Engineer: The target is a DNA-binding response regulator from Cytophagales, with this sequence: MTAPLSPVRCFIIDDELPARQLIEKFVSRVPFLELIGTCDNAVDALFQVQQLKPSLIFLDVEMPEMTGFEFLRLLPTPKPEVIMVTAFPHYAVEGFEHQVTDYLLKPVSFERFMRAINKATGNRSFSQEAPTPTPPIVSPSPEPAPEHTDFILIKEDKKLIKVVPEEIVFIEGMKDYLKIHLPGRVLVTHMTMLKIEAMLPAALFLRVNRSYIVRKRAIQEIDGNVITTTDGKKVPIGVTFRESVMETLRKNRS

The starting binder is a nanobody, with this sequence: QVQLVESGGGLVQPGGSLRLSCAASGFDDPDLRPLILGWFRQAPGQGLEAVAAIILFLGTLYYADSVKGRFTISRDNSKNTLYLQMNSLRAEDTAVYYCAALVEDLARGGQLQAYWGQGTLVTVSS

Predicted starting complex, target first:
Amino acid sequence: MTAPLSPVRCFIIDDELPARQLIEKFVSRVPFLELIGTCDNAVDALFQVQQLKPSLIFLDVEMPEMTGFEFLRLLPTPKPEVIMVTAFPHYAVEGFEHQVTDYLLKPVSFERFMRAINKATGNRSFSQEAPTPTPPIVSPSPEPAPEHTDFILIKEDKKLIKVVPEEIVFIEGMKDYLKIHLPGRVLVTHMTMLKIEAMLPAALFLRVNRSYIVRKRAIQEIDGNVITTTDGKKVPIGVTFRESVMETLRKNRS
Amino acid sequence: QVQLVESGGGLVQPGGSLRLSCAASGFDDPDLRPLILGWFRQAPGQGLEAVAAIILFLGTLYYADSVKGRFTISRDNSKNTLYLQMNSLRAEDTAVYYCAALVEDLARGGQLQAYWGQGTLVTVSS
Repeated sequence: MTAPLSPVRCFIIDDELPARQLIEKFVSRVPFLELIGTCDNAVDALFQVQQLKPSLIFLDVEMPEMTGFEFLRLLPTPKPEVIMVTAFPHYAVEGFEHQVTDYLLKPVSFERFMRAINKATGNRSFSQEAPTPTPPIVSPSPEPAPEHTDFILIKEDKKLIKVVPEEIVFIEGMKDYLKIHLPGRVLVTHMTMLKIEAMLPAALFLRVNRSYIVRKRAIQEIDGNVITTTDGKKVPIGVTFRESVMETLRKNRS
Repeated sequence: QVQLVESGGGLVQPGGSLRLSCAASGFDDPDLRPLILGWFRQAPGQGLEAVAAIILFLGTLYYADSVKGRFTISRDNSKNTLYLQMNSLRAEDTAVYYCAALVEDLARGGQLQAYWGQGTLVTVSS
């Protein structure tokens, strides 16, 4: 698949000169991107974006007088693709609520920049073709330290909660949040099913429904299209998921 | 229709003061919701820059660093008028000053529209 040769018109908004210059340098290395402007404040940026109508915006989260999230609400129609740029990891979690194209943590590497660009321009490049869903981006990380209990950090309210994946029974997706079911406790976090699936060890978990992920070892019984978990809860298997669920369970025979 | 008309420009000595006014009309349409009201300027050979703004939907003000402490933006809702009080004027403040509004058009699905005045010249020289 190829990006169109027509330039993607992009705009950079960041109040810090070194951050703007880094993104400018990366843009100059990509032949199908055209930088049509930069701004160091949100007021100038809103008026210029209205006039210039870029296709792609690199947007700092923290700006004087207006946050990047407040700026997002004022984007013209049709809305450009937005890549948020921040020094703070917690904004990446909250950014899913605003449905931006991607989220870059400073300092931005060229590899991460290109992945975000491919996501932003790939969607536009495929407007006449059905886009292929990108599989979860859990690439193998560097080999982890051996035999320690792995954990993930889940934001509940304003706290980070340490969760051991082996303690999770199942995860239930709701409209705006997830319920993570542990023995004797349910954690509620603002996160997508796609995101939590990418954070979990793929070998231990199975997506069984658009709204359910279950830990494989927590499956006690399957009766028809219903899983009973080890804590007695019932989890439905989606019709389109049944074949992959049953194939995965065959592979787990001892 | 939305119109913005500036007045109050002119020639002034360094260290002097001017007060710019922007009379707004056409904002009584209930489908038009102003979001930002501001002053921009363009000096000879330079690009357009934001000088000061009222960010109505946040209740905050913006000032460019070059004018902080010298310029004050204000609004009189009863007269639909935006003001820029410019004190301690310097030669580098010489520019055409434009009143601007960023407006949400609810009848067009919330599309944003920018409206500009025709500008008023401020010259700071001895």

Analyst: Every structure and every effect on binding here comes from a computer prediction, not a measurement.

Engineer: Numbering sequentially along each chain, the first trial is Y62S, in the binder's CDR2. What happens?

Analyst: The modelled interface deteriorates sharply. The binder's Tyr62 lies against the target's Asn41, Val43 and Glu65, and with serine there, the nanobody can no longer be placed reliably on the target. Serine keeps a hydroxyl but has neither the reach nor the broad face of the ring, so lost packing is a likely cause. The starting design remains the incumbent.

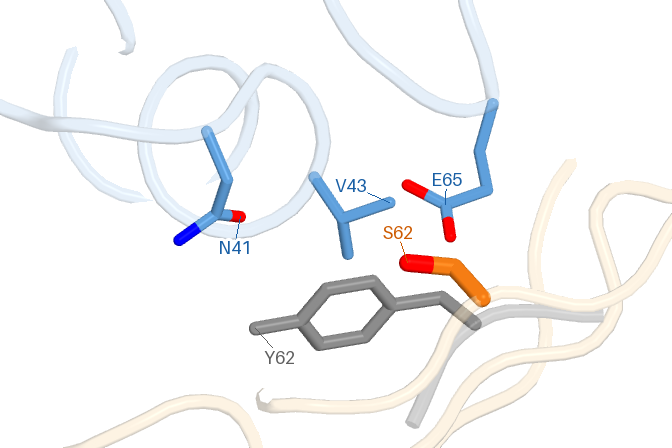
Y62S beside the target's Asn41, Val43 and Glu65, with the old side chain gray, the new one orange and target residues blue. Dashes in these pictures mark polar contacts in a single prediction; only those that persist from model to model count as bonds in the text.

Engineer: What does L102F do in CDR3?

Analyst: That variant is predicted to bind far more weakly, and it is dropped. The binder's Leu102 rests on the target's Leu46 and Phe47, a hydrophobic stretch of helix, whereas phenylalanine leaves the binding mode uncertain. Both side chains are nonpolar, which suggests a problem of shape: a larger, rigid ring may not fit where leucine does.

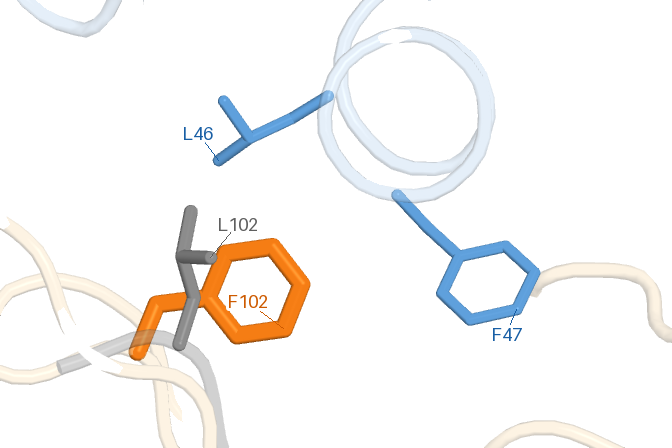
L102F with the target's Leu46 and Phe47.

Engineer: Back in CDR2, how does Y62K fare?

Analyst: The modelled interaction gets much weaker, so tyrosine stays. Lysine could in principle pair with the target's Glu65, but no trustworthy arrangement of the complex emerges. A flexible, charged chain is probably a poor substitute for a ring that also covers the target's Asn41 and Val43.

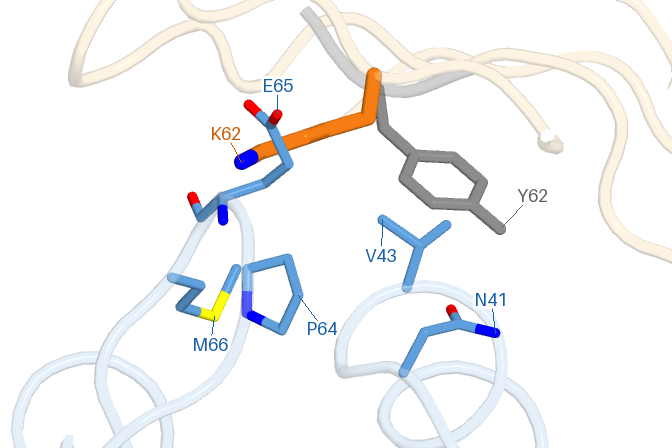
Y62K laid onto the earlier design's pose, with the target's Asn41, Val43, Pro64, Glu65 and Met66.

Engineer: And Q113F, in CDR3?

Analyst: The modelled interface improves, and this design becomes the incumbent. The binder's Gln113 only grazes the target's Gln50, and Phe113 has no consistent partner on the target, so its contacts don't explain the gain. The nanobody does settle into a different position, which may mean the mutation acts indirectly through the shape of the loop.

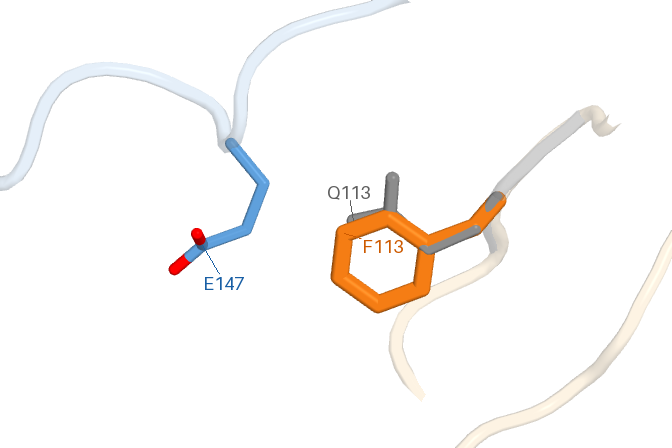
Q113F with the target's Glu147, the old binder laid onto the new pose.

Engineer: With Q113F carried forward, what comes of Y62R?

Analyst: It is predicted to bind more weakly than the incumbent and is not kept. In the incumbent, Tyr62 hydrogen-bonds to the target's Asn41 as well as lying against Asn41, Val43 and Glu65. Arginine retains all of that and adds a salt bridge to Glu65, while the binder shifts. The contacts alone don't account for the loss, but the ring may fit this surface better than a flexible chain. Arginine's flat guanidinium group could partly imitate it, which would explain a milder setback than with serine or lysine, although those were tried without Q113F.

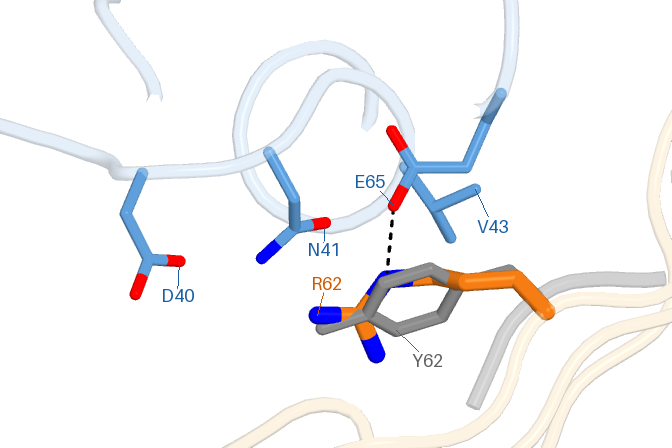
Y62R with the target's Asp40, Asn41, Val43 and Glu65.

Engineer: What about A53W, also in CDR2?

Analyst: The modelled interface deteriorates badly, and alanine is retained. The methyl group of the binder's Ala53 sits directly against the target's Val43. With tryptophan, the prediction finds no convincing way to dock the two proteins. I infer that the surfaces meet too closely here to admit an indole ring.

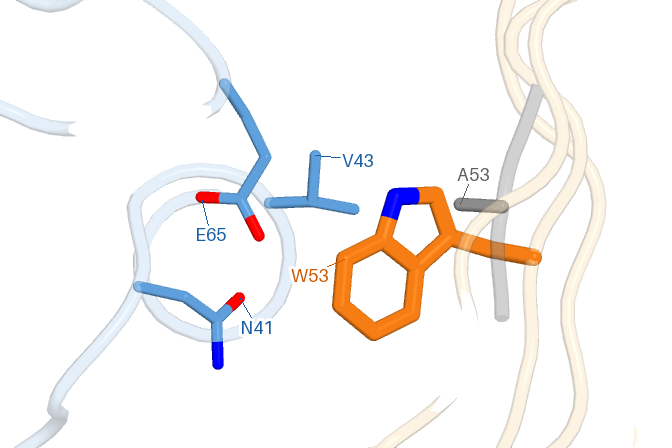
A53W with the target's Asn41, Val43 and Glu65.

Engineer: How does the design respond to A100M in CDR3?

Analyst: Its modelled interaction gets far weaker, so the incumbent stands. The binder's Ala100 touches the target's Phe47, as do the binder's Phe40, Leu102, Ala114 and Trp116. The methionine variant has no dependable placement to inspect, but its longer side chain plausibly takes up room that the target's ring needs.

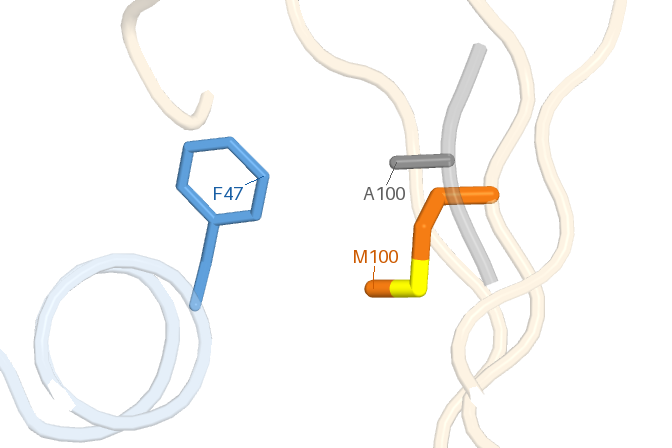
A100M with the target's Phe47.

Engineer: The next trial is L102D. What is the result?

Analyst: Predicted binding is much weaker, and the mutation is discarded. In the incumbent, Leu102 nestles against the target's Leu46, Phe47 and Gln50; with aspartate, the complex is poorly defined. Burying a carboxylate against a largely nonpolar patch would cost its hydration for little return. Taken with L102F, this suggests that the position needs both hydrophobicity and a suitable shape.

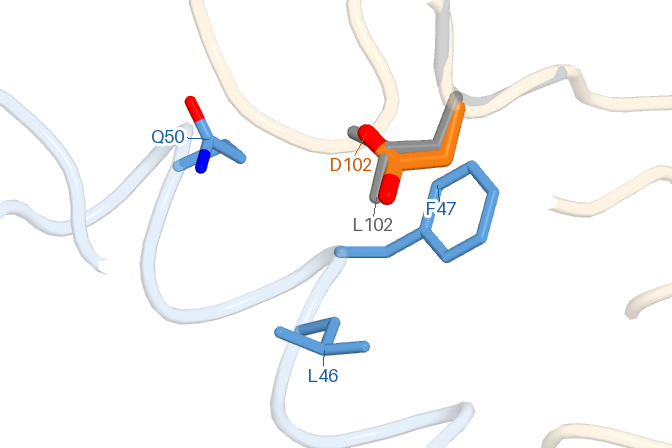
L102D laid onto the earlier design's pose, with the target's Leu46, Phe47 and Gln50.

Engineer: Further along CDR3, what does L112I do?

Analyst: This design is predicted to bind more tightly and takes over as the incumbent. Like the leucine before it, the binder's Ile112 leans on the target's Leu74, but it also makes a backbone hydrogen bond to the target's Gln50. The nanobody repositions, and its Leu102 now reaches Leu74 too. Isoleucine branches closer to the backbone than leucine, so it may favor a loop conformation that seats better while keeping the same nonpolar character.

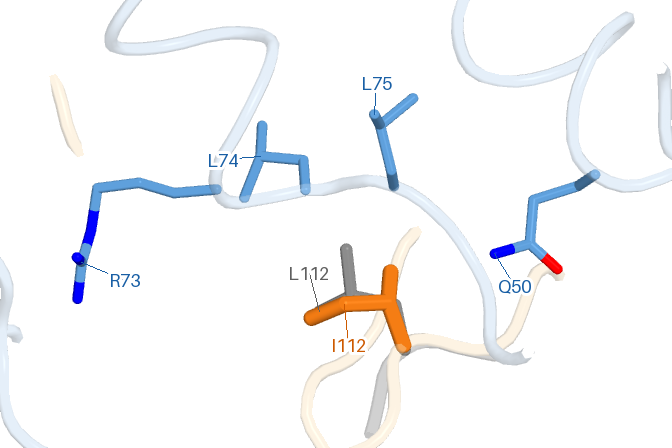
L112I with the target's Gln50, Arg73, Leu74 and Leu75, the old binder laid onto the new pose.

Engineer: The incumbent now carries Q113F+L112I. What if R33I is added in CDR1?

Analyst: Predicted binding is about the same, and the mutation is not adopted. Neither arginine nor isoleucine at binder position 33 keeps a lasting contact with the target. The binder moves, but the lost charge apparently matters little at a position without a regular partner.

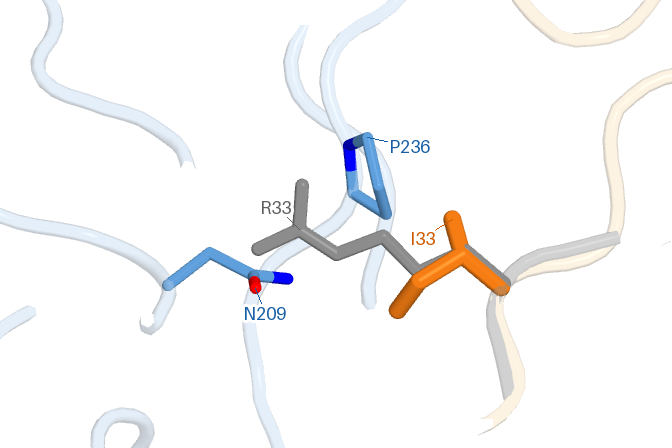
R33I with the target's Asn209 and Pro236, the old binder laid onto the new pose.

Engineer: How does L58Q in CDR2 compare?

Analyst: The modelled interaction holds roughly steady. The binder's Leu58 lies against the target's Met66 and Glu70, while glutamine gives up that packing and hydrogen-bonds to the backbone of the target's Glu65. The polar contact seems to make up for the lost packing without surpassing it, and the incumbent keeps leucine.

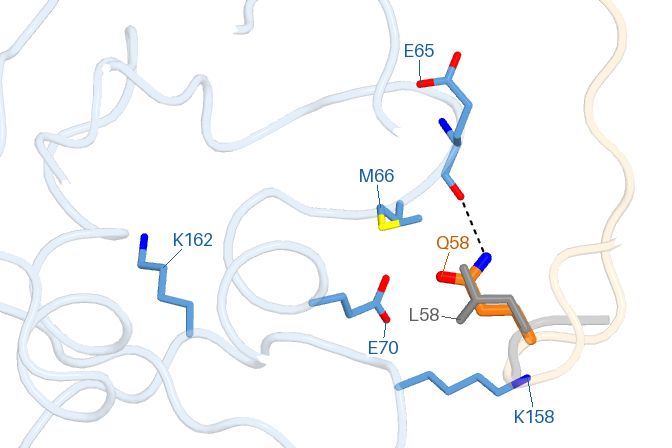
L58Q with the target's Glu65, Met66, Glu70, Lys158 and Lys162.

Engineer: And L56P, in the same loop?

Analyst: The modelled interface deteriorates, so leucine stays. Binder position 56 has no persistent contact with the target before or after, yet the docking changes. The binder's Ile55 loses the target's Glu65, its Phe57 loses Met66, and its Leu102 loses Leu74. In the framework, the binder's Phe40 picks up the target's Asp44 and its Ala50 picks up Val43, evidently without compensating. Proline restricts the backbone and may distort the loop that presents its neighbors to the target.

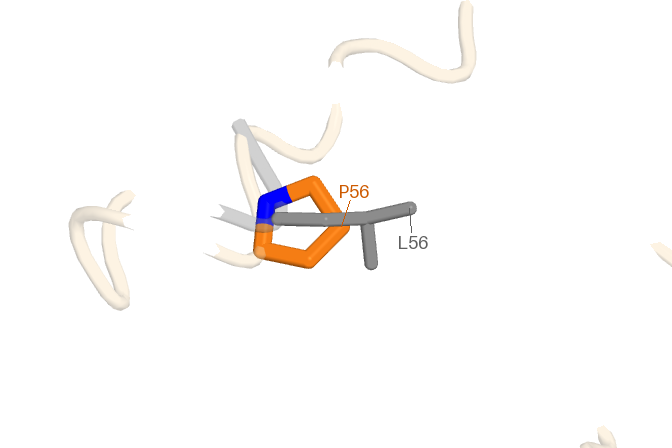
L56P with the old binder laid onto the new pose and no target residue near enough to draw.

Engineer: Returning to CDR3, what happens with A100V?

Analyst: The modelled interface is about as good as before, and the incumbent is unchanged. Valine touches the target's Phe47 as alanine does, and the binder adjusts so that its Phe40 also meets the target's Val43 and Asp44. Set beside the earlier A100M, this suggests room for a compact branched side chain but not a long one. The added contacts bring no clear benefit.

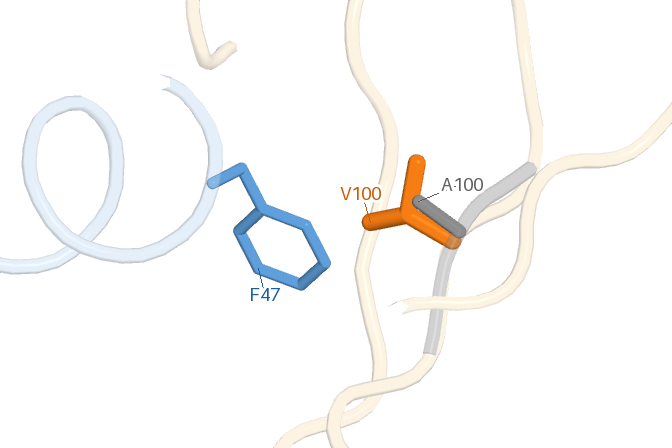
A100V with the target's Phe47.

Engineer: What is the effect of L35P in CDR1?

Analyst: There is little change in predicted binding, and it is not carried forward. The binder's Leu35 only brushes the target's Leu74, whereas proline rests against it, and the binder's Phe57 gains contact with the target's Glu70. Proline is tolerated here, unlike at binder position 56, so its cost presumably depends on the local backbone.

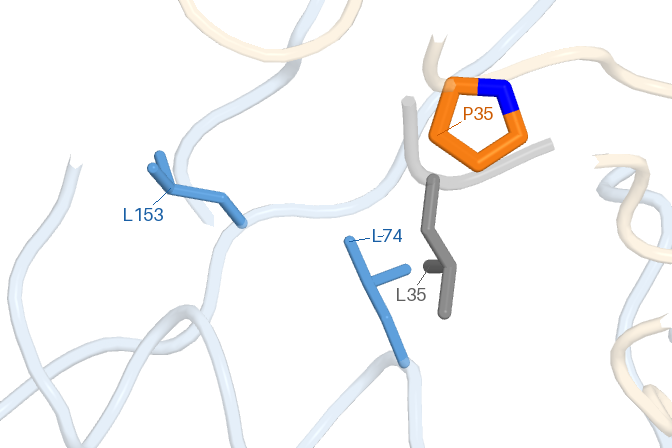
L35P with the target's Leu74 and Leu153.

Engineer: What about F113L in CDR3?

Analyst: The modelled interaction is of similar strength, so phenylalanine remains. In this comparison both residues merely skim the target's Gln50, although the binder's placement changes. An aromatic ring therefore seems unnecessary. The earlier gain over glutamine might reflect a loop that prefers a nonpolar residue here, but the contacts don't establish that.

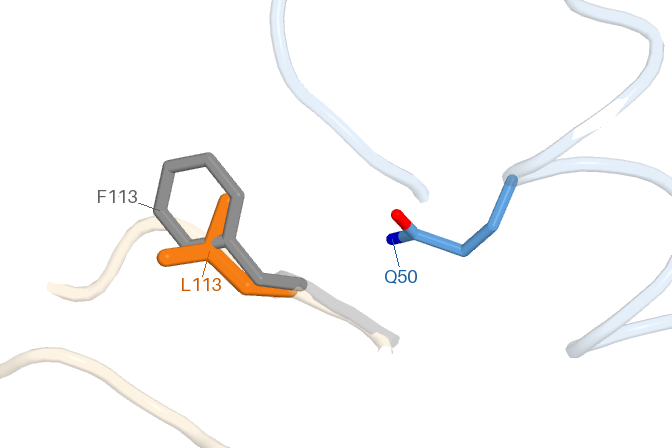
F113L with the target's Gln50, the old binder laid onto the new pose.

Engineer: How does D28S in CDR1 turn out?

Analyst: It is predicted to bind about as tightly as the incumbent, which stays in place. The nanobody shifts, but neither its Asp28 nor the replacement serine engages the target consistently. That negative charge appears to contribute little to the interface.

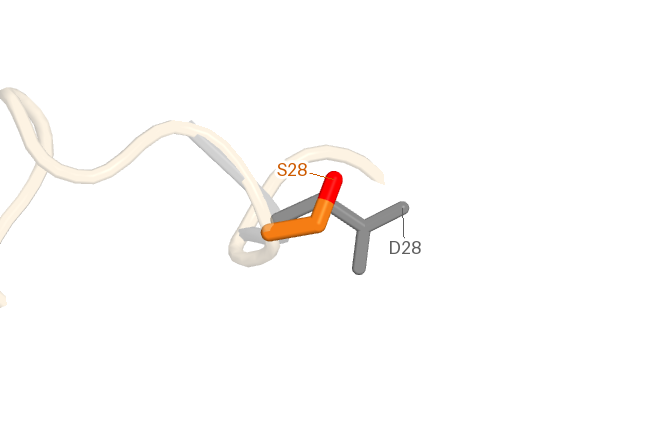
D28S with the old binder laid onto the new pose and no target residue close enough to show.

Engineer: Which design is best overall?

Analyst: The one carrying Q113F+L112I, with this sequence: QVQLVESGGGLVQPGGSLRLSCAASGFDDPDLRPLILGWFRQAPGQGLEAVAAIILFLGTLYYADSVKGRFTISRDNSKNTLYLQMNSLRAEDTAVYYCAALVEDLARGGQIFAYWGQGTLVTVSS

It is predicted to bind far more tightly than the starting design, though confidence in its modelled interface is only moderate.

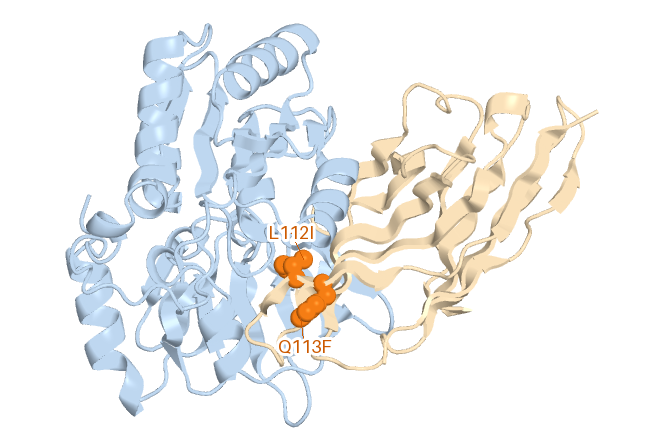
The whole final complex, with the target pale blue, the binder pale orange and the side chains changed by Q113F+L112I as orange spheres.

Engineer: So what does this target want from a binder?

Analyst: The predictions favor a closely fitted, mostly hydrophobic surface over the target's Val43, Leu46, Phe47, Met66 and Leu74. The target's Phe47 is surrounded by the binder's framework residues Phe40 and Trp116 and its CDR3 residues Ala100, Leu102 and Ala114. Among the residues tried, binder position 100 does best with a small side chain, alanine or valine, and position 102 with leucine. Isoleucine is favored at 112, where it meets the target's Leu74 and makes a backbone hydrogen bond to Gln50. Phenylalanine or leucine serves at 113 despite scant direct contact.

In the binder's CDR2, the predictions favor a small Ala53 against the target's Val43, and Tyr62 across the target's Asn41, Val43 and Glu65. The binder's Ile55, Phe57 and Leu58 cover the target's Met66, with glutamine an acceptable alternative at 58. The changes tried in CDR1 make little difference. The predictions argue against bulky or long side chains at binder positions 53 and 100, an aromatic ring or negative charge at 102, proline at 56, and trading Tyr62 for a small or positively charged residue, even one that forms a salt bridge.